Engineer: The target is an ABM domain-containing protein with this sequence: MYARITHVKMTDVKAAVERINENKHLMTEMTGWISSRIVQVSDDEAMGIGFFQTKEDYEASEEQFGKIMGVMKDFMAGPPDVKSGNVLFHHEA

The starting design is an antibody Fv: VH: EVQLVQSGAEVKKPGESLRISCKGSGYTFTSYAITWVRQMPGKGLEWMGRINPGNSITNYSPSFQGHVTISADKSISTAYLQWSSLKASDTAMYYCARPLNTLFDALAYWGQGTLVTVSS VL: DIQMTQSPSSLSASVGDRVTITCRASQSMFAFFNWYQQKPGKAPKLLIYADKKLQSGVPSRFSGSGSGTDFTLTISSLQPEDFATYYCQQEASPTKYTFGQGTKVEIK

Predicted complex (target, then binder):
């Protein structure tokens, strides 16, 4: 399991997330995508975490991720900061 | 007032070393990157690389990696562009520039340029 | 190795004309696009950043638009002081800040 972690400064976090909710189909087009979470970490900052079955699935998703980021582009106060890595611990209730 | 003041024009021969400078004033020098941009005679703008003076981290365009050295001396608010061995193809105008803010890297503030002429 | 291709490479227009300059990135990736004006013997001047945000002090006749790999600078009513060369620039972290080759605008 592999993850993408994205930190973005935004002018309106809630409006940006609302626009993502209107375009959720874009995420289902990524092969091997498992789930995503978007967290408001402050008034003007969002952190997204997307999970993929494999690192290869994550790498193949980069073009589609660009389209997803494009949906929120007008709300960005700066470019996204993107990190990725292996998921070392996963436990669900 | 944000200002970037560059060193004067240089006339050099192939194989000589050179360091040109860009002094920033009117802002906190360590808070913003300094970018170097080349413009060859009659040609367009080329992004060369940047330095964050606060931590000395540099990023180079692949076209310039290994050909120039970008550095800074934060104690005197100055960034540098340096060649160990100039070539005739290094003849160009060189600009330093600073981004608009700490988030976007759009170059809002520019030095006056330093003309470097390398001829035999 | 991203290439930014501007169209046209030069144009000539009359005062009052609507002018459009296009910029195309060779690869589809997430980026912001900036536009600069440069007059002979002067340093470049930032006009538009983050695709369509107008820099402070820039006249409102300048606007930016576009999506994906295709972006446009528009001058709604060309003025005599708009004689210059215009450059687009892709801004994609961490090291992809490629300029287009430029578009020279001449006023009849």
């Amino acid at each position: 399991m592999y993850a993408r972690i994205t930190h973005v400064k935004m002018t309106d976090v809630k409006a940006a997330v609302e626009r993502i909710n209107e375009n959720k189909h874009l995420m289902t087009e990524m092969t091997g995508w498992i789930s995503s979470r978007i967290v408001q970490v402050s008034d003007d900052e969002a952190m997204g975490i997307g999970f993929f079955q494999t690192k290869e699935d994550y790498e193949a998703s980069e073009e589609q991720f660009g389209k997803i980021m494009g949906v929120m582009k007008d709300f960005m106060a700066g470019p996204p900061d993107v990190k990725s890595g292996n998921v070392l611990f996963h436990h669900e209730a | 007032e944000v200002q970037l003041v560059q060193s004067g024009a240089e006339v050099k021969k192939p194989g000589e070393s050179l360091r040109i400078s860009c002094k920033g004033s009117g802002y906190t020098f360590t808070s913003y990157a300094i970018t170097w941009v080349r413009q060859m005679p009659g040609k367009g703008l080329e992004w060369m690389g940047r330095i964050n003076p606060g931590n000395s981290i540099t990023n180079y365009s692949p076209s310039f990696q290994g050909h120039v050295t970008i550095s800074a001396d934060k104690s005197i608010s100055t960034a540098y562009l340096q060649w160990s061995s100039l070539k005739a193809s290094d003849t160009a105008m060189y600009y330093c520039a600073r981004p608009l803010n700490t988030l976007f890297d759009a170059l809002a503030y520019w030095g006056q340029g330093t003309l470097v002429t390398v001829s035999s | 190795d991203i290439q930014m291709t501007q169209s046209p490479s030069s144009l000539s227009a009359s005062v009052g004309d609507r002018v459009t300059i296009t910029c195309r990135a060779s690869q589809s990736m997430f980026a912001f696009f900036n536009w600069y004006q440069q007059k002979p013997g002067k340093a470049p001047k930032l006009l538009i950043y983050a695709d369509k945000k107008l820099q402070s002090g820039v006249p409102s006749r300048f606007s930016g638009s576009g999506s994906g790999t295709d972006f446009t600078l528009t001058i709604s009513s060309l003025q005599p002081e708009d004689f210059a060369t215009y450059y687009c620039q892709q801004e994609a972290s961490p090291t992809k800040y490629t300029f287009g080759q430029g578009t020279k605008v001449e006023i009849k």

How does it sit on the target?

Analyst: Every structure and outcome here is a computed prediction, and none comes from an experiment. Binder residues carry H: for the heavy chain or L: for the light, numbered sequentially along each chain; target residues have no prefix.

In CDR-H3, H:L103 rests against K9 and A77, and H:F104 lies along loop residues A77, G78 and P79. In CDR-L1, L:F30 touches M69, G70, K73, M76 and P80, while L:F32 meets K73, M76 and P79. The backbone of L:A31 hydrogen-bonds to K73. CDR-L2 supplies salt bridges from L:D51 to K73 and from L:K52 to D74.

Engineer: What does the first step, H:L103→F, do?

Analyst: It is predicted to impair binding. Leucine fits against K9 and A77, whereas the variant cannot be placed reliably. A rigid ring may be too bulky there. The starting design remains the running best.

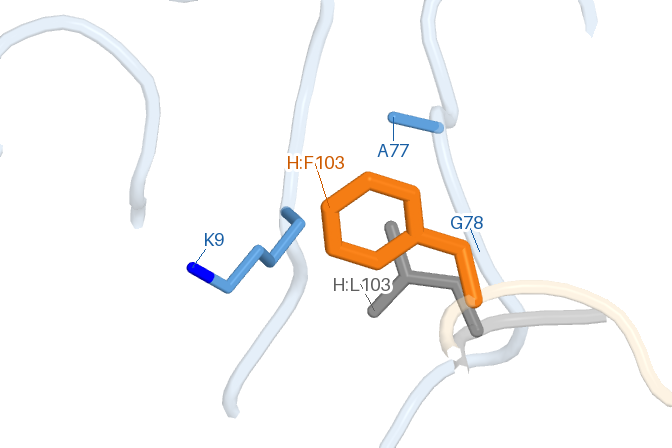
H:L103→F is overlaid on the earlier pose, with the old side chain gray, the new one orange, and target residues K9, A77 and G78 blue. Throughout, dashed lines are the polar contacts of just the one model drawn; the text counts only contacts that most of the models share.

Engineer: And H:L103→K + H:F104→R?

Analyst: Predicted affinity falls sharply, and no dependable pose emerges. Hydrophobic residues covering K9 and A77 through P79 both become positively charged. Lost packing or repulsion from K9 could be responsible, though the substitutions cannot be judged separately.

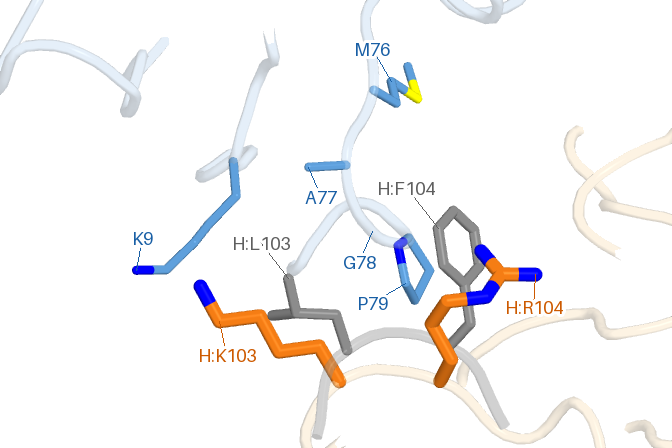
H:L103→K + H:F104→R is overlaid on the earlier pose beside K9 and M76 through P79.

Engineer: What about H:F104→M?

Analyst: The predicted effect is positive, making this the running best. Methionine keeps only A77 of the ring's partners, but L:F32 gains G78, and in CDR-L3, L:E91 reaches P79 and L:P94 reaches D81. L:D51 stops packing against K73. The flexible side chain may let the light chain settle closer to the target loop.

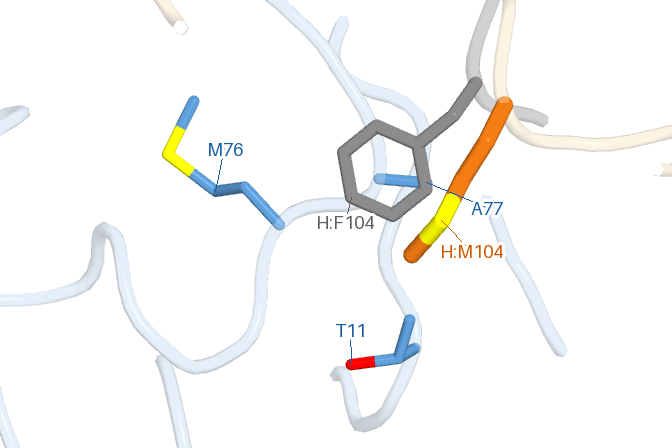
H:F104→M appears near T11, M76 and A77, with the old binder laid onto the new pose.

Engineer: How does H:L103→Y + L:F32→E compare with that?

Analyst: It is far inferior by the score. In the running best, H:L103 touches D44, and L:F32 covers K73, M76, G78 and P79. The variant's placement is uncertain, but glutamate plausibly suits that largely nonpolar patch poorly, and tyrosine may crowd the leucine's site.

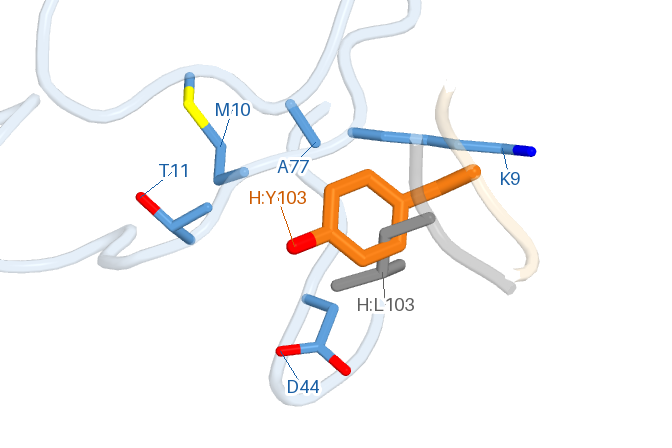
H:L103→Y is overlaid on the earlier pose among K9, M10, T11, D44 and A77.

Engineer: What comes of H:L103→R + L:F30→Q?

Analyst: The pair is predicted to impair binding severely. L:F30 spans the helix around M69 and the loop around P80, while H:L103 meets D44. Arginine could in principle pair with D44, but no trustworthy pose supports that. Losing the aromatic surface is one likely cost.

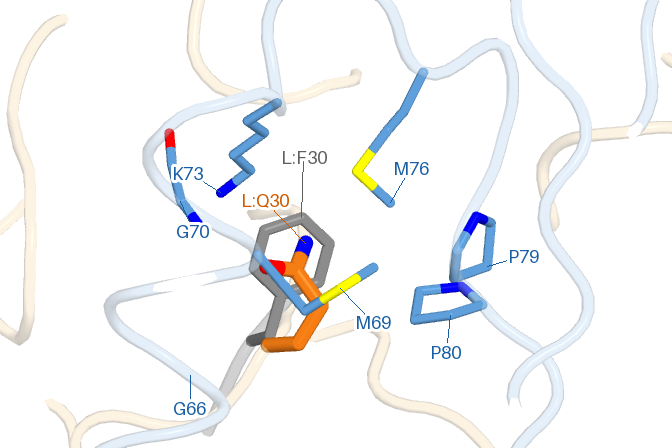
L:F30→Q is shown with G66, M69, G70, K73, M76, P79 and P80.

Engineer: And L:F32→V alone?

Analyst: Predicted affinity drops steeply. The ring reached across K73, M76, G78 and P79, and with valine the complex has no well-defined arrangement. Hydrophobicity alone seems insufficient; a short side chain that branches near the backbone probably cannot span this patch.

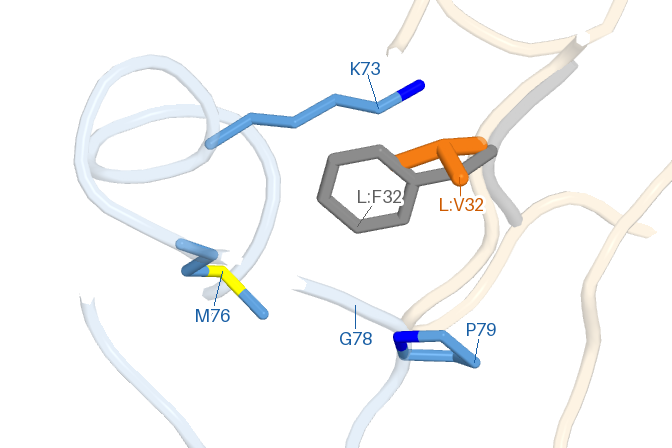
L:F32→V is overlaid on the earlier pose against K73, M76, G78 and P79.

Engineer: What happens with L:F32→Q + L:K52→Y?

Analyst: The predicted effect is strongly negative. The same ring gives way to a polar amide, and tyrosine cannot reproduce the lysine's salt bridge to D74. Either loss could matter, and the new contacts are too uncertain to tell.

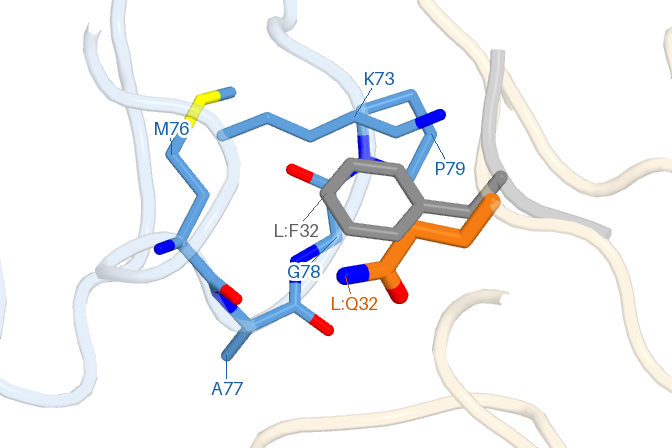
L:F32→Q is overlaid on the earlier pose beside K73 and M76 through P79.

Engineer: How about H:T102→K + L:F32→L?

Analyst: Predicted affinity rises, and both substitutions join H:M104 in the running best. Leucine keeps M76 and G78, trading K73 and P79 for A77. Neither residue at H:102 makes a lasting contact, but the neighbouring H:L103 gains a backbone hydrogen bond to K9. L:F30 exchanges K73 and M76 for helix residues F65 and G66, and L:P94 loses D81. The benefit may come from this rearrangement, with neither substitution isolated as its cause.

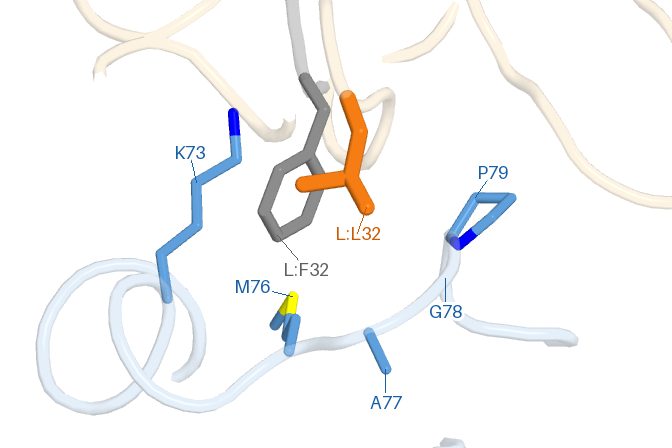
L:F32→L is shown against K73 and M76 through P79.

Engineer: What does L:S93→I do from there?

Analyst: It is far inferior by the score. Serine touched D81; isoleucine adds P79 and a backbone-to-backbone hydrogen bond with P80. However, the pose shifts. L:F30 picks up T6, K73 and M76, while H:L103 loses its hydrogen bond to K9 and its packing against T11 and D44. The light chain's gains apparently cost the heavy chain too much.

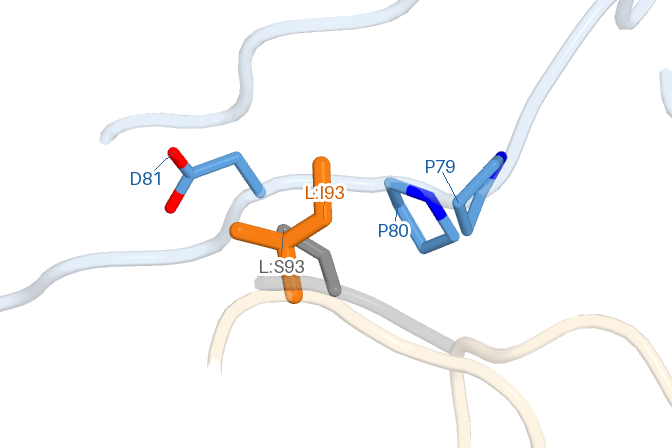
L:S93→I is shown beside P79, P80 and D81.

Engineer: And H:I57→V + H:M104→F + L:F30→Y + L:L32→F?

Analyst: Together they are predicted to improve binding, and all four carry forward. The restored H:F104 touches T11 as well as A77, and the restored L:F32 regains K73 and P79 while leaving A77. L:Y30 keeps its predecessor's partners, F65, G66, M69 and P80. H:57, in CDR-H2, has no stable contact either way.

The backbone hydrogen bond to K9 passes from H:L103 to H:K102. L:P94 gains P80 and D81, while L:S93 loses D81 and L:K53 loses a hydrogen bond to the D74 backbone. Broader coverage by the restored rings is a plausible explanation, though this step cannot apportion credit.

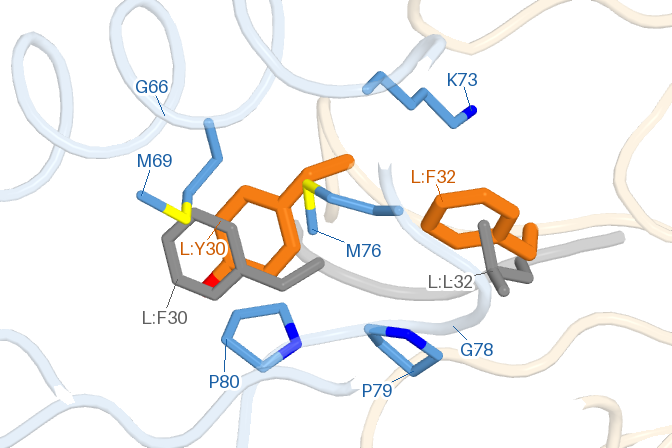
L:F30→Y + L:L32→F is shown with G66, M69, K73, M76 and G78 through P80.

Engineer: What is the effect of L:F32→W + L:S93→R?

Analyst: Predicted affinity falls a long way. L:F32 lay against K73 and the loop, while L:S93 only grazed P79 and P80. Both replacements are larger, so crowding is a reasonable guess, but there is no reliable structure to confirm it.

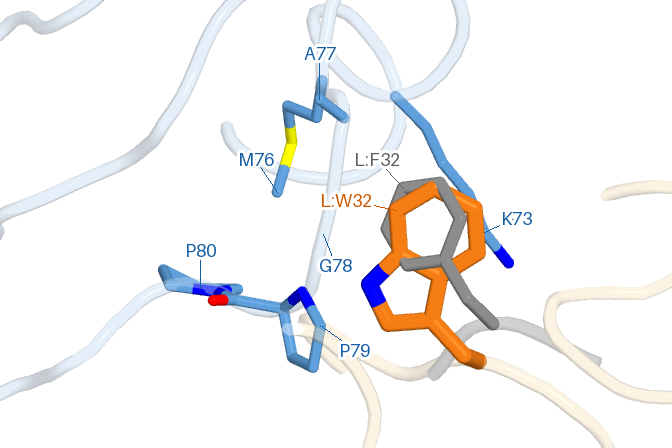
L:F32→W is shown beside K73 and M76 through P80.

Engineer: And L:M29→T + L:K96→L?

Analyst: That is predicted to impair binding greatly, leaving the pose unresolved. L:M29 in CDR-L1 leans on helix residues E63 and G66, which threonine may be too short to reach. L:K96 in CDR-L3 has no persistent target contact, so any effect there would probably be indirect.

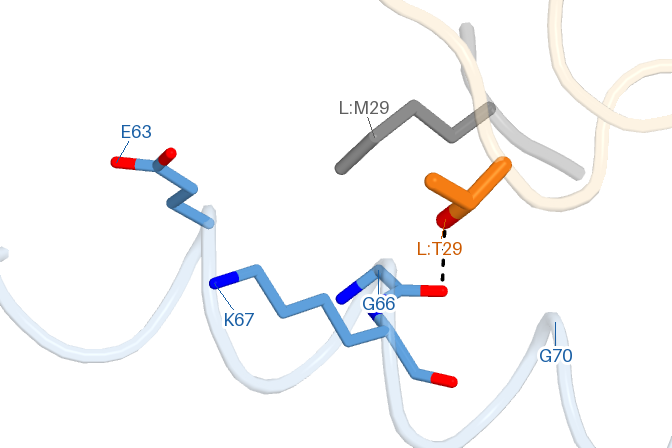
L:M29→T is shown with E63, G66, K67 and G70.

Engineer: How does L:Y30→R fare?

Analyst: The predicted effect is very negative. Tyrosine fits between F65, G66 and M69 on the helix and P80 on the loop, and the arginine variant finds no convincing placement. A flexible, charged side chain seems a poor match for that nonpolar surface.

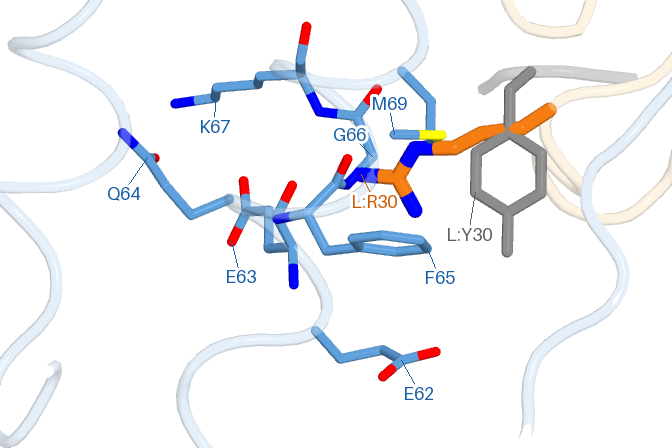
L:Y30→R is overlaid on the earlier pose near E62 through K67 and M69.

Engineer: What about L:M29→T by itself?

Analyst: It is far inferior by the score, again without a clear pose. This substitution is therefore damaging even with L:K96 intact, which suggests that methionine's reach to E63 and G66 matters.

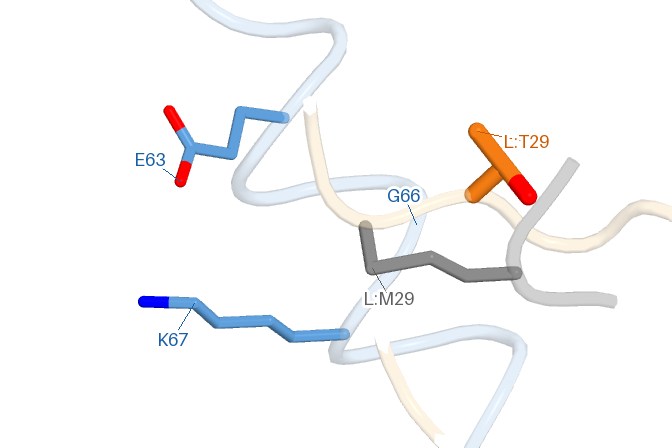
L:M29→T is shown beside E63, G66 and K67.

Engineer: And L:F32→L on the present running best?

Analyst: Predicted affinity falls. Leucine retains K73, M76, G78 and P79 and adds A77, while the K9 hydrogen bond moves from H:K102 back to H:L103. Those contacts do not explain the decline, though a flat ring may fit more closely. Leucine's earlier success came alongside H:T102→K and in a different background.

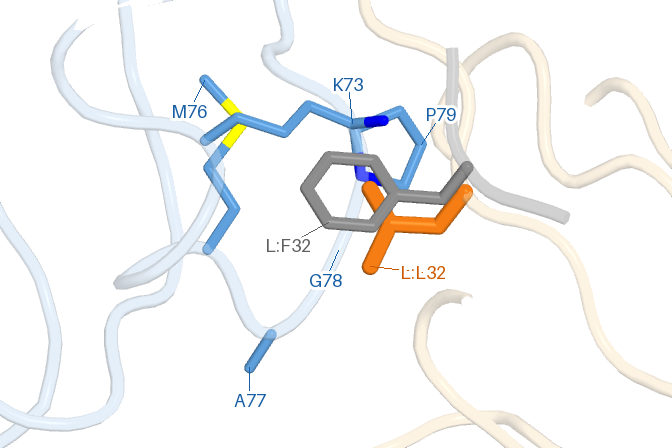
L:F32→L is shown with K73 and M76 through P79.

Engineer: What follows from H:F104→W + L:S93→F?

Analyst: The pair is predicted to impair binding heavily. H:F104 sat against T11 and A77, and L:S93 just brushed P79 and P80. The variant cannot be positioned with confidence; one or both sites may lack room for the added bulk.

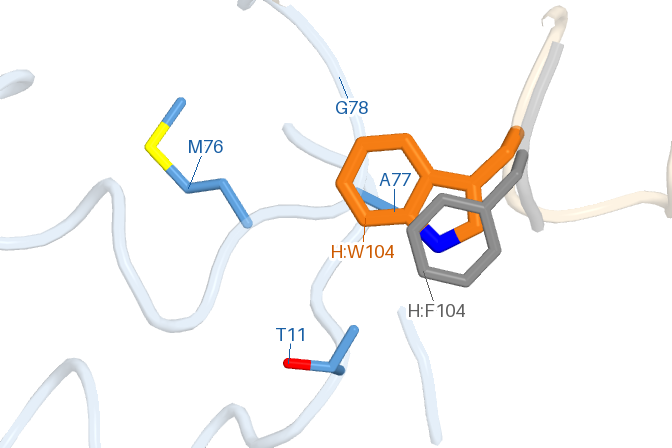
H:F104→W is overlaid on the earlier pose near T11, M76, A77 and G78.

Engineer: How about H:N55→D + H:F104→R + L:Y30→F + L:E91→W?

Analyst: The combination is inferior by the score. H:R104 keeps A77 and hydrogen-bonds to the M76 backbone, but loses T11. L:F30 leaves F65 and G66 for G70, K73, M76 and P79. L:W91 adds A77 and G78 to glutamate's contact with P79, and H:55 in CDR-H2 stays without a steady partner.

Elsewhere, the H:K102 hydrogen bond to K9, the H:L103 contact with T11 and the L:K52 salt bridge to D74 all disappear. Those losses may outweigh the new packing.

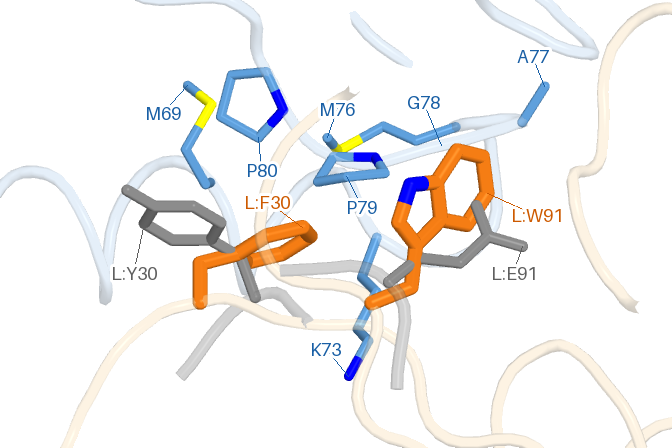
L:Y30→F + L:E91→W is shown with M69, K73 and M76 through P80.

Engineer: And L:M29→T + L:A31→S?

Analyst: Predicted affinity falls sharply. Where methionine rested on E63 and G66, threonine only skims G66 and G70. Serine preserves the backbone hydrogen bond to K73, but H:K102 loses its bond to K9. Since L:M29→T was so costly alone, it is the likelier cause.

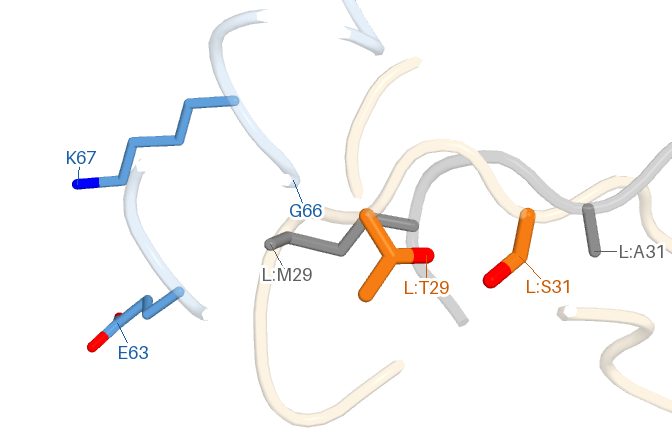
L:M29→T + L:A31→S is shown near E63, G66 and K67.

Engineer: Which design is best overall?

Analyst: The one from the tenth step: VH: EVQLVQSGAEVKKPGESLRISCKGSGYTFTSYAITWVRQMPGKGLEWMGRINPGNSVTNYSPSFQGHVTISADKSISTAYLQWSSLKASDTAMYYCARPLNKLFDALAYWGQGTLVTVSS VL: DIQMTQSPSSLSASVGDRVTITCRASQSMYAFFNWYQQKPGKAPKLLIYADKKLQSGVPSRFSGSGSGTDFTLTISSLQPEDFATYYCQQEASPTKYTFGQGTKVEIK

It is far superior to the start by the score, with moderate confidence in its predicted interface. Its net substitutions are H:I57→V + H:T102→K + L:F30→Y, since H:104 and L:32 both returned to phenylalanine.

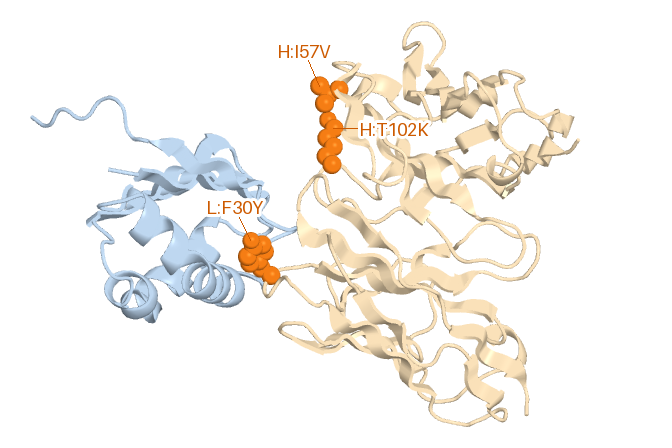
The whole final complex is shown with the target pale blue, the binder pale orange and the side chains that differ from the start as orange spheres.

Engineer: So what does this target want from a binder?

Analyst: The predictions favor a hydrophobic CDR-L1 laid across the target's helix and adjoining loop. That means a long methionine at L:29 for E63 and G66, an aromatic ring at L:30 for F65, G66, M69 and P80, and phenylalanine at L:32 for K73, M76, G78 and P79, with leucine a second choice. In CDR-H3, they favor leucine at H:103 and phenylalanine or methionine at H:104, near T11 and A77.

Polar contacts surround this packing. K9 takes a backbone hydrogen bond from H:K102 and a salt bridge from H:D105, K73 does likewise with L:A31 and L:D51, and D74 pairs with L:K52. A small serine at L:93 appears to suit CDR-L3, where L:E91 and L:P94 cover P79 through D81.

The predictions argue against threonine at L:29, arginine at L:30, valine at L:32, phenylalanine at H:103 and isoleucine at L:93. Other charged, polar or oversized replacements at the hydrophobic positions also fare poorly, though only combinations speak to those. Above all, the predictions favor keeping both chains seated over adding contacts on one at the other's expense.